Mutations in an antibody Fv directed at a gammaproteobacterial transcriptional regulator

The surface that the binder covers is mostly helical, with loop segments at its edges, and draws on both ends of the target chain. The target is a transcriptional regulator from Gammaproteobacteria, possibly a single domain of it, and the binder is an antibody Fv. All structures and binding outcomes here are computer predictions, and none is measured.

Target sequence: MLQLIDEQDTQQAFAEYLKTKRKQAKLSREKLAVKSGVPAPTIKKFENTGQISLRQFLLLWLSLDNIS

Starting design: VH: QVQLVESGPALVKPTQTLTLTCSFSGFSLSGLGIGISWIRQPPGKALEWLALISSSDRKYYSSSLKTRLTISKDTSKSQVVLTMTNMDPVDTATYYCARAFVFAFINLIIFDLWGRGTLVTVSS VL: QPVLTQPPSASGTPGQRVTISCSGSSSNIGDSTVSWYQQVPGTAPKLLIYGDDLRLSGVPDRFSGSKSATSASLAISGLQSEDEADYYCAAVLRGDTLSSVFGGGTKLTVL

Modelled complex:
């Protein structure tokens, strides 16, 4: 119970964080799809639900993070 | 430029406590999932993970060494400190600090940027 | 009793393909993802591969990763002399807490 809640909260936190980063970079979902290789419908699903595959999450992360 | 720098080098006598400071620049420990980790490498031997502290102040320790290790951060100084008690000659190694990303929901920790390392010698 | 086992050494000649294995279990390799690090002698390690098979930016495409339920593999095609280094796999262990573990390392020699 607590473990499942923590994992879902973590996914939703990352989804909100990356959505914020996308908007700060002034990227549409379509432009992010070109940059990351992740389809725009998948980005939308992730931003709305937190659901995404491990590989696709990492591709978004590298495209938007972080940077320094 | 993004970088990490370990304090030292250090010469420590057996039973003494080692204190290492990682000074980092060009990034902050305020991002989601970011952290600092310590990894050591005895001369000619394999890498051994020691500890990690996350931006949310969660702390992770090697199970075999956890009773000897303490990790802490001072975000105002951009520093992370590792303390290791009861040093022994077998603890002689190069100690690295590294930037870590912790993605707990997919069971992944990566170390994407490493310091140059600092030699710690434990000798009487 | 290493959690992740790598061969201590590997070798090849320029232009060949070399693979480096990393053997573990379903509870570490199977339940987590594998990363690969390169350490050129006298330098700090650097990340090459993460998430089983994703290359970090700037890593040549001749480096590739793959994974099964209990093992992982790093392949280097078109071997070059600058590929001579130590290579480490890494994975995450789950127990009472989360921890990272490195394999024993593989010394790659380019003949």
């Amino acid at each position: 119970m607590l473990q499942l809640i923590d994992e879902q909260d973590t996914q939703q936190a990352f989804a909100e964080y990356l959505k914020t980063k996308r908007k700060q970079a002034k990227l549409s979902r379509e432009k992010l799809a070109v940059k990351s290789g992740v389809p725009a419908p998948t980005i939308k699903k992730f931003e709305n639900t937190g659901q995404i595959s491990l590989r696709q999450f990492l591709l978004l992360w590298l495209s938007l993070d972080n940077i320094s | 430029q993004v970088q990490l720098v370990e304090s030292g080098p250090a010469l420590v006598k057996p039973t003494q406590t080692l204190t290492l400071t990682c000074s980092f620049s060009g990034f902050s420990l305020s991002g989601l999932g970011i952290g600092i980790s310590w990894i050591r490498q005895p001369p000619g031997k394999a890498l051994e993970w020691l500890a990690l502290i996350s931006s949310s102040d969660r702390k992770y320790y090697s199970s075999s060494l956890k009773t000897r290790l303490t990790i802490s951060k001072d975000t105002s100084k951009s520093q992370v400190v590792l303390t290791m008690t009861n040093m022994d000659p077998v603890d002689t190694a190069t100690y690295y600090c590294a930037r870590a990303f912790v993605f707990a929901f997919i069971n992944l920790i990566i170390f994407d940027l490493w310091g140059r390392g600092t030699l710690v010698t434990v000798s009487s | 009793q290493p959690v992740l086992t790598q061969p201590p050494s590997a070798s090849g000649t320029p232009g060949q393909r070399v693979t480096i294995s990393c053997s573990g279990s379903s509870s570490n390799i199977g339940d987590s993802t594998v990363s690969w690090y390169q350490q050129v002698p006298g330098t700090a390690p650097k990340l090459l591969i993460y998430g089983d098979d994703l290359r970090l930016s700037g890593v040549p495409d001749r480096f590739s990763g793959s994974k099964s339920a209990t093992s992982a593999s790093l392949a280097i095609s078109g071997l070059q002399s600058e590929d001579e280094a130590d290579y480490y796999c890494a994975a995450v262990l789950r127990g009472d807490t989360l921890s990272s573990v490195f394999g024993g390392g593989t010394k790659l020699t380019v003949l």

Binder residues carry the prefix VH or VL and are numbered sequentially along each chain, not by an antibody numbering scheme. Each mutant is built on, and compared with, the best design so far, called the current lead. At first this is the starting design, which has no reliable placement on the target.

The first mutant, VH F105P + VL L54A, has weaker predicted binding. Proline removes an aromatic ring from CDR-H3 and restricts its backbone, while alanine shortens a hydrophobic side chain in CDR-L2. Neither parent nor mutant docks convincingly, so the loss cannot be traced to a contact.

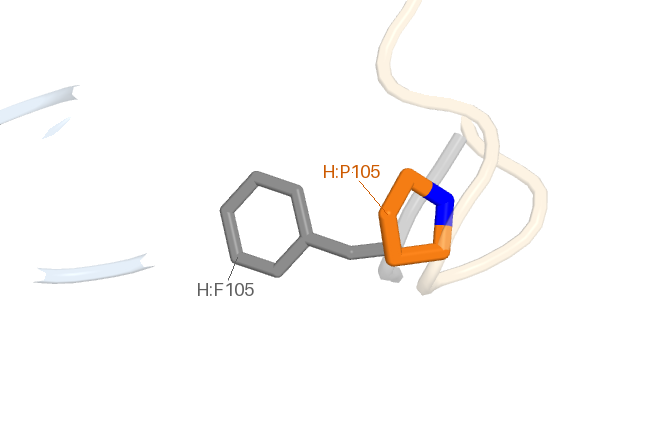
VH F105P with the old binder overlaid on the new pose and no target residue near enough to draw; in the close-ups, old side chains are gray, new ones orange and target residues blue. Each close-up shows one of several predicted models, with close polar atoms joined by dashes; only those that persist from model to model count as bonds in the text.

VH F103I + VL L54R comes out behind in the prediction. It exchanges a flat ring in CDR-H3 for a branched aliphatic group and puts a positive charge in CDR-L2. The binding mode remains uncertain, and either change could be responsible.

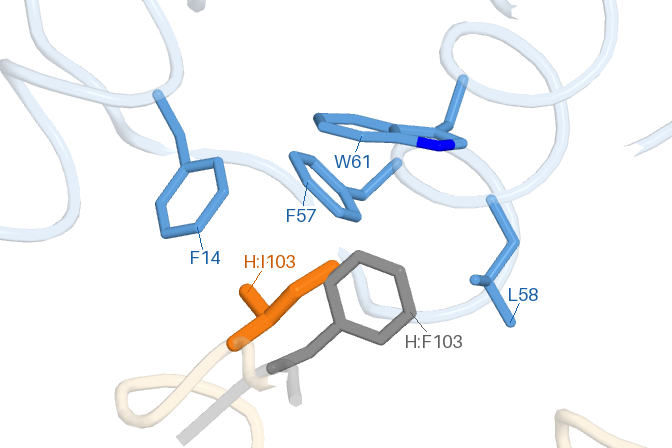
VH F103I with target F14, F57, L58 and W61.

With VH F103Y + VL L54Y, predicted binding is again weaker. Tyrosine keeps the ring at VH 103 but adds a hydroxyl, which is costly to bury without a partner, and it is bulkier than leucine at VL 54. There is no dependable pose in which to check either effect.

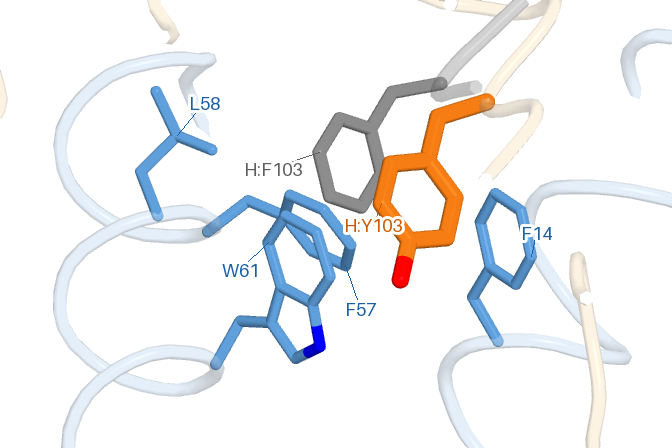
VH F103Y with target F14, F57, L58 and W61.

VH F103S + VH L108T leaves the prediction about level. Two hydrophobic CDR-H3 side chains become small and polar, and the Fv still finds no settled position. A tie between two poorly placed designs is thin evidence that the original residues are dispensable.

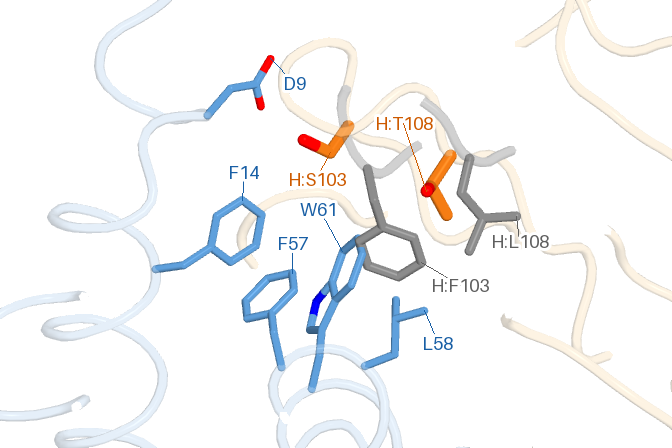
VH F103S + VH L108T with target D9, F14, F57, L58 and W61.

Predicted binding weakens with VH G31L + VH F103W. Both mutations add bulk, and the first also takes a flexible glycine out of CDR-H1. The extra hydrophobic surface yields no reliable pose, so the cause stays open.

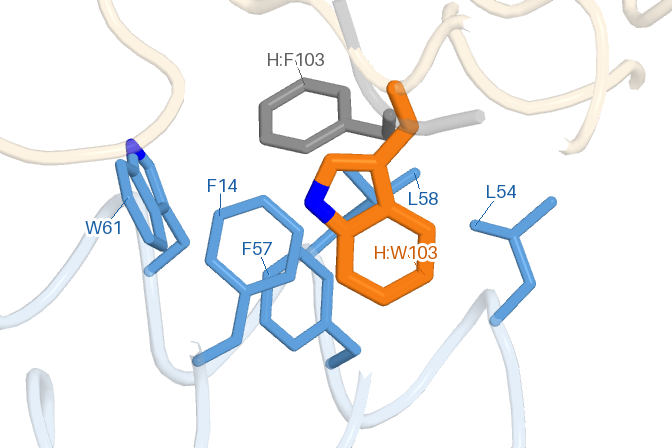
VH F103W with target F14, L54, F57, L58 and W61.

The mutant VH L32I + VH F105Y falls behind in the prediction. Isoleucine moves the branch point of a CDR-H1 side chain next to the backbone, and tyrosine adds a hydroxyl in CDR-H3. Both changes are conservative, and no trustworthy contacts are available to explain their cost.

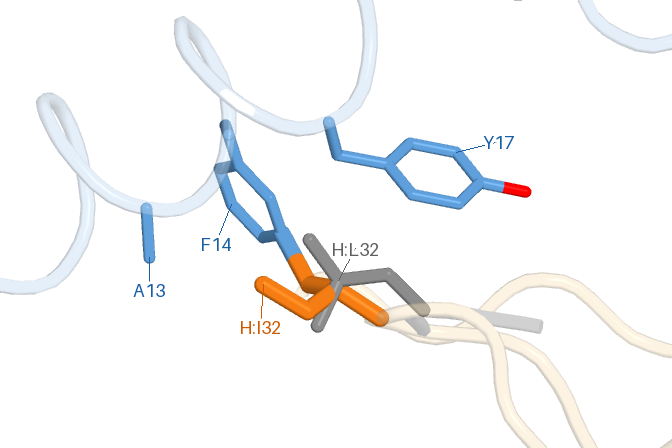
VH L32I with target A13, F14 and Y17.

For VH L32F + VH F103N, the prediction is also weaker binding. CDR-H1 gains a rigid ring while CDR-H3 trades one for a polar amide, and the placement is still unresolved. None of the substitutions at VH 103 has helped, although each comes with a second mutation.

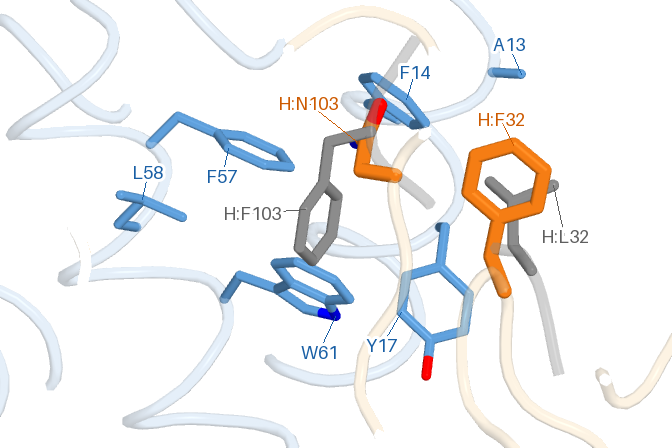
VH L32F + VH F103N with target A13, F14, Y17, F57, L58 and W61.

VH L108W + VL T33N comes out behind the current lead in the prediction. It places a large indole in CDR-H3 and an amide in CDR-L1. Without a credible complex their effects cannot be separated, and the starting design remains the lead.

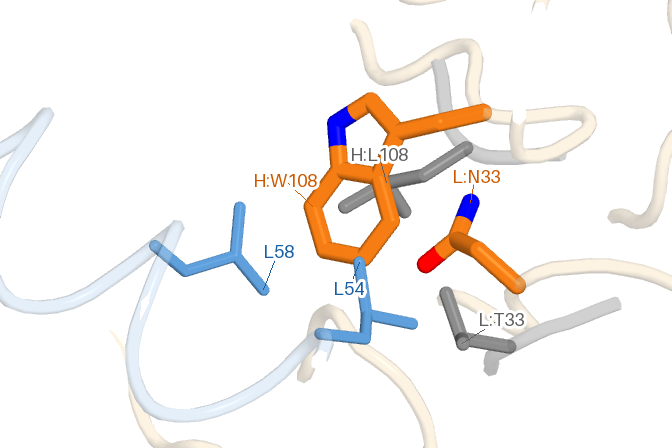
VH L108W + VL T33N with target L54 and L58.

VH L32M + VL L54I gives stronger predicted binding and becomes the current lead. Where the two leucines had no definable contacts, the Fv now adopts a credible pose. VH M32 rests against target A13, F14 and Y17, and VL I54 lies against target L58 and L59, so each chain engages a different helical segment.

Unbranched, flexible methionine may adapt to the aromatic patch better than leucine, isoleucine or phenylalanine. At VL 54, isoleucine may match the two target leucines in a way that leucine, small alanine, charged arginine and bulky tyrosine do not. These are inferences from paired mutations, and neither residue can take the credit alone. Both are carried forward.

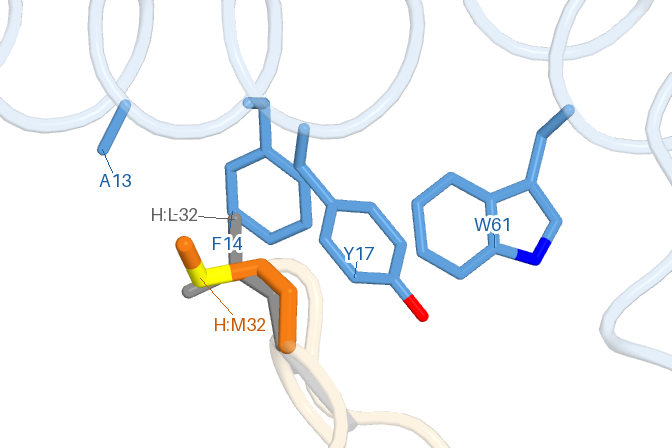
VH L32M with target A13, F14, Y17 and W61.

With VH R99L + VH F101S, predicted binding is far weaker. In the current lead, VH R99 hydrogen-bonds to the backbone of target N66, and VH F101 packs against target W61 and I67. Leucine has no side-chain donor and serine offers little packing surface, and the mutant no longer holds a reliable pose. Together these CDR-H3 residues probably anchor the Fv near the target's C terminus.

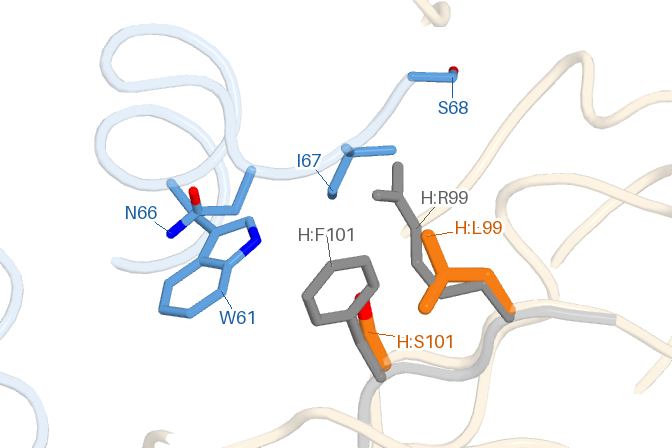
VH F101S + VH R99L, overlaid on the earlier design's pose, with target W61, N66, I67 and S68.

VH G33Y + VH R99M trails in the prediction. VH G33 in CDR-H1 only grazes target F14, and a tyrosine there may crowd the surface or distort the loop. Methionine approaches arginine in length but cannot replace its bond to the backbone of target N66. The pose becomes uncertain, as it did with the other replacement of VH R99, which suggests a role for the arginine without isolating it.

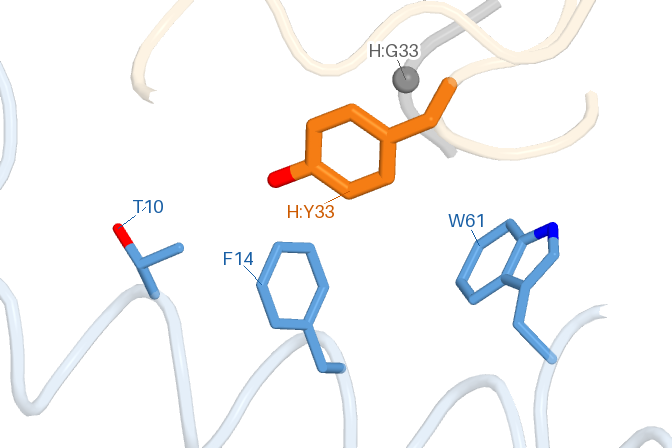
VH G33Y with target T10, F14 and W61.

The pair VH F101H + VH I106V comes out ahead in the prediction. VH H101 keeps the packing of phenylalanine against target W61 and I67, and adds hydrogen bonds to W61 and the backbone of N66. An imidazole plausibly suits this spot because it offers both a flat face and polar nitrogens, whereas phenylalanine lacks the polarity and serine the ring.

Also in CDR-H3, VH I106 touched target L54, F57 and L58, while the shorter valine reaches only L54. Nearby VH F103 gains contact with target L58, perhaps using the freed space. The share of each mutation is unknown, and both pass into the new lead.

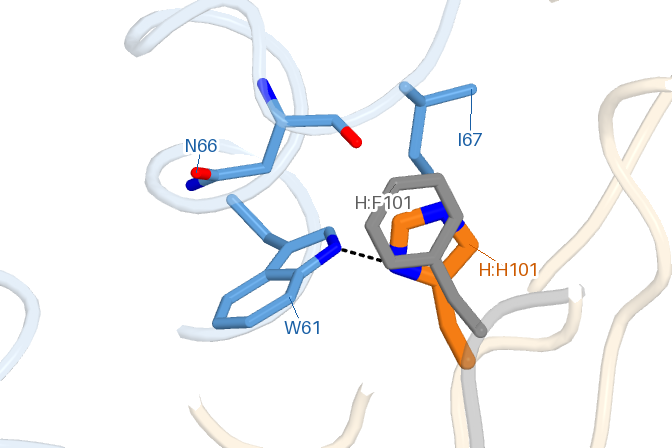
VH F101H with target W61, N66 and I67.

Predicted binding is weaker for VH R58Y + VL I54V. In CDR-H2, arginine only brushed target D6 and D9, whereas tyrosine packs against D6, and VH S54 and VH S56 gain hydrogen bonds to that aspartate. In CDR-L2, however, the packing of isoleucine on target L58 and L59 gives way to glancing contacts of valine with target R55, L58 and L62. VL Y50 also loses its bond to the backbone of target L58. The looser VL fit may outweigh the new polar contacts, though removing a positive charge near two aspartates could contribute.

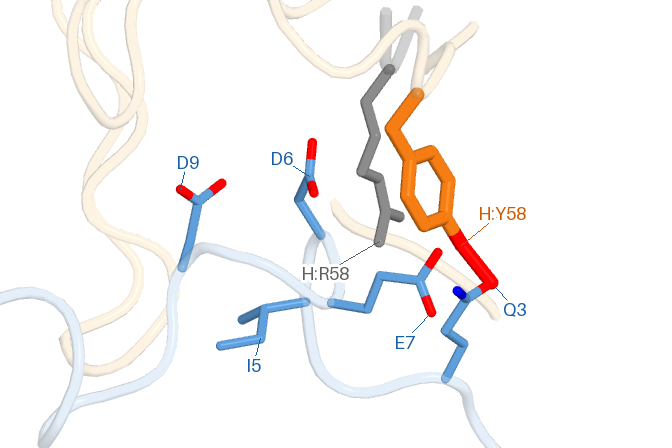
VH R58Y with target Q3, I5, D6, E7 and D9.

VH L113E + VL Y50H ends up behind in the prediction. The framework residue VL Y50 hydrogen-bonds to the backbone of target L58 and packs against L58 and I67. Histidine packs against target L58 and L62, but loses the bond and the I67 contact, probably because it is shorter. VH 113 in CDR-H3 makes no consistent target contact as leucine or glutamate, yet its neighbour VH D112 loses a hydrogen bond to the backbone of target S68. An indirect effect of the added charge is therefore possible too.

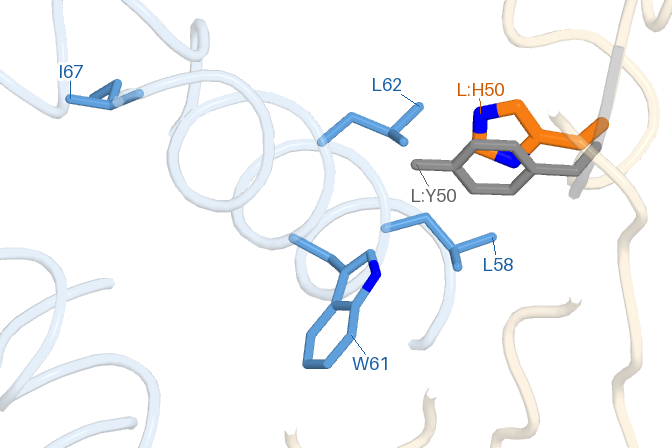
VL Y50H with target L58, W61, L62 and I67.

VL R55K + VL R94K makes predicted binding far stronger, and both mutations are kept. Each preserves a positive charge. VL 55 in CDR-L2 only skims target L62 before and after, and VL 94 in CDR-L3 has no persistent contact either way. New hydrogen bonds appear elsewhere, from VH S56 to target D9 and from VL Y50 to the backbone of target L62. The lysines may let the Fv settle differently, but their own contacts do not explain so large a gain.

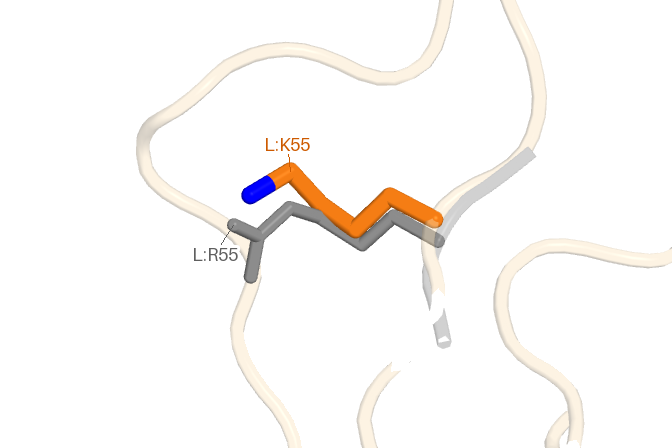
VL R55K, with no target residue near enough to draw.

This mutant is the best design overall, combining VH L32M + VH F101H + VH I106V + VL L54I + VL R55K + VL R94K. Its predicted binding is far stronger than that of the starting design, and its modelled interface is of moderate confidence.

Final design: VH: QVQLVESGPALVKPTQTLTLTCSFSGFSLSGMGIGISWIRQPPGKALEWLALISSSDRKYYSSSLKTRLTISKDTSKSQVVLTMTNMDPVDTATYYCARAHVFAFVNLIIFDLWGRGTLVTVSS VL: QPVLTQPPSASGTPGQRVTISCSGSSSNIGDSTVSWYQQVPGTAPKLLIYGDDIKLSGVPDRFSGSKSATSASLAISGLQSEDEADYYCAAVLKGDTLSSVFGGGTKLTVL

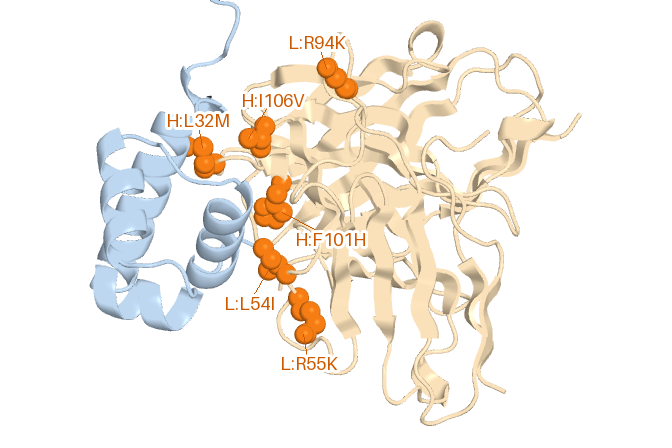
The whole final complex, with the target pale blue, the binder pale orange and side chains that differ from the start as orange spheres.

For this target, the predictions favor hydrophobic side chains of well-matched shape over the helices. VH F103 covers target F14, F57, L58 and W61, and VH F105 meets target Q11, F14 and F57. Flexible VH M32 lies on target A13, F14 and Y17. Aliphatic VH V106 and VH L108 meet target L54, while VL I54 covers target L58 and L59.

Around that core, the predictions favor well-placed polar groups. These include a hydrogen-bonding ring at VH 101 against target W61, and tyrosine at VL 50 to reach the backbone of target L58 and L62. VH S56 bonds to target D9, VH D112 bonds to the backbone of target S68, and VL D53 forms a salt bridge with target R55. Lysines at VL 55 and VL 94 are favored as a pair, for unclear reasons.

The predictions argue against replacing VH R99, losing the ring at VH 101, shortening VL I54 or VL Y50, and adding bulk at VH 33. Each caution comes from a double mutant, so it applies more firmly to the combination tested than to any single residue.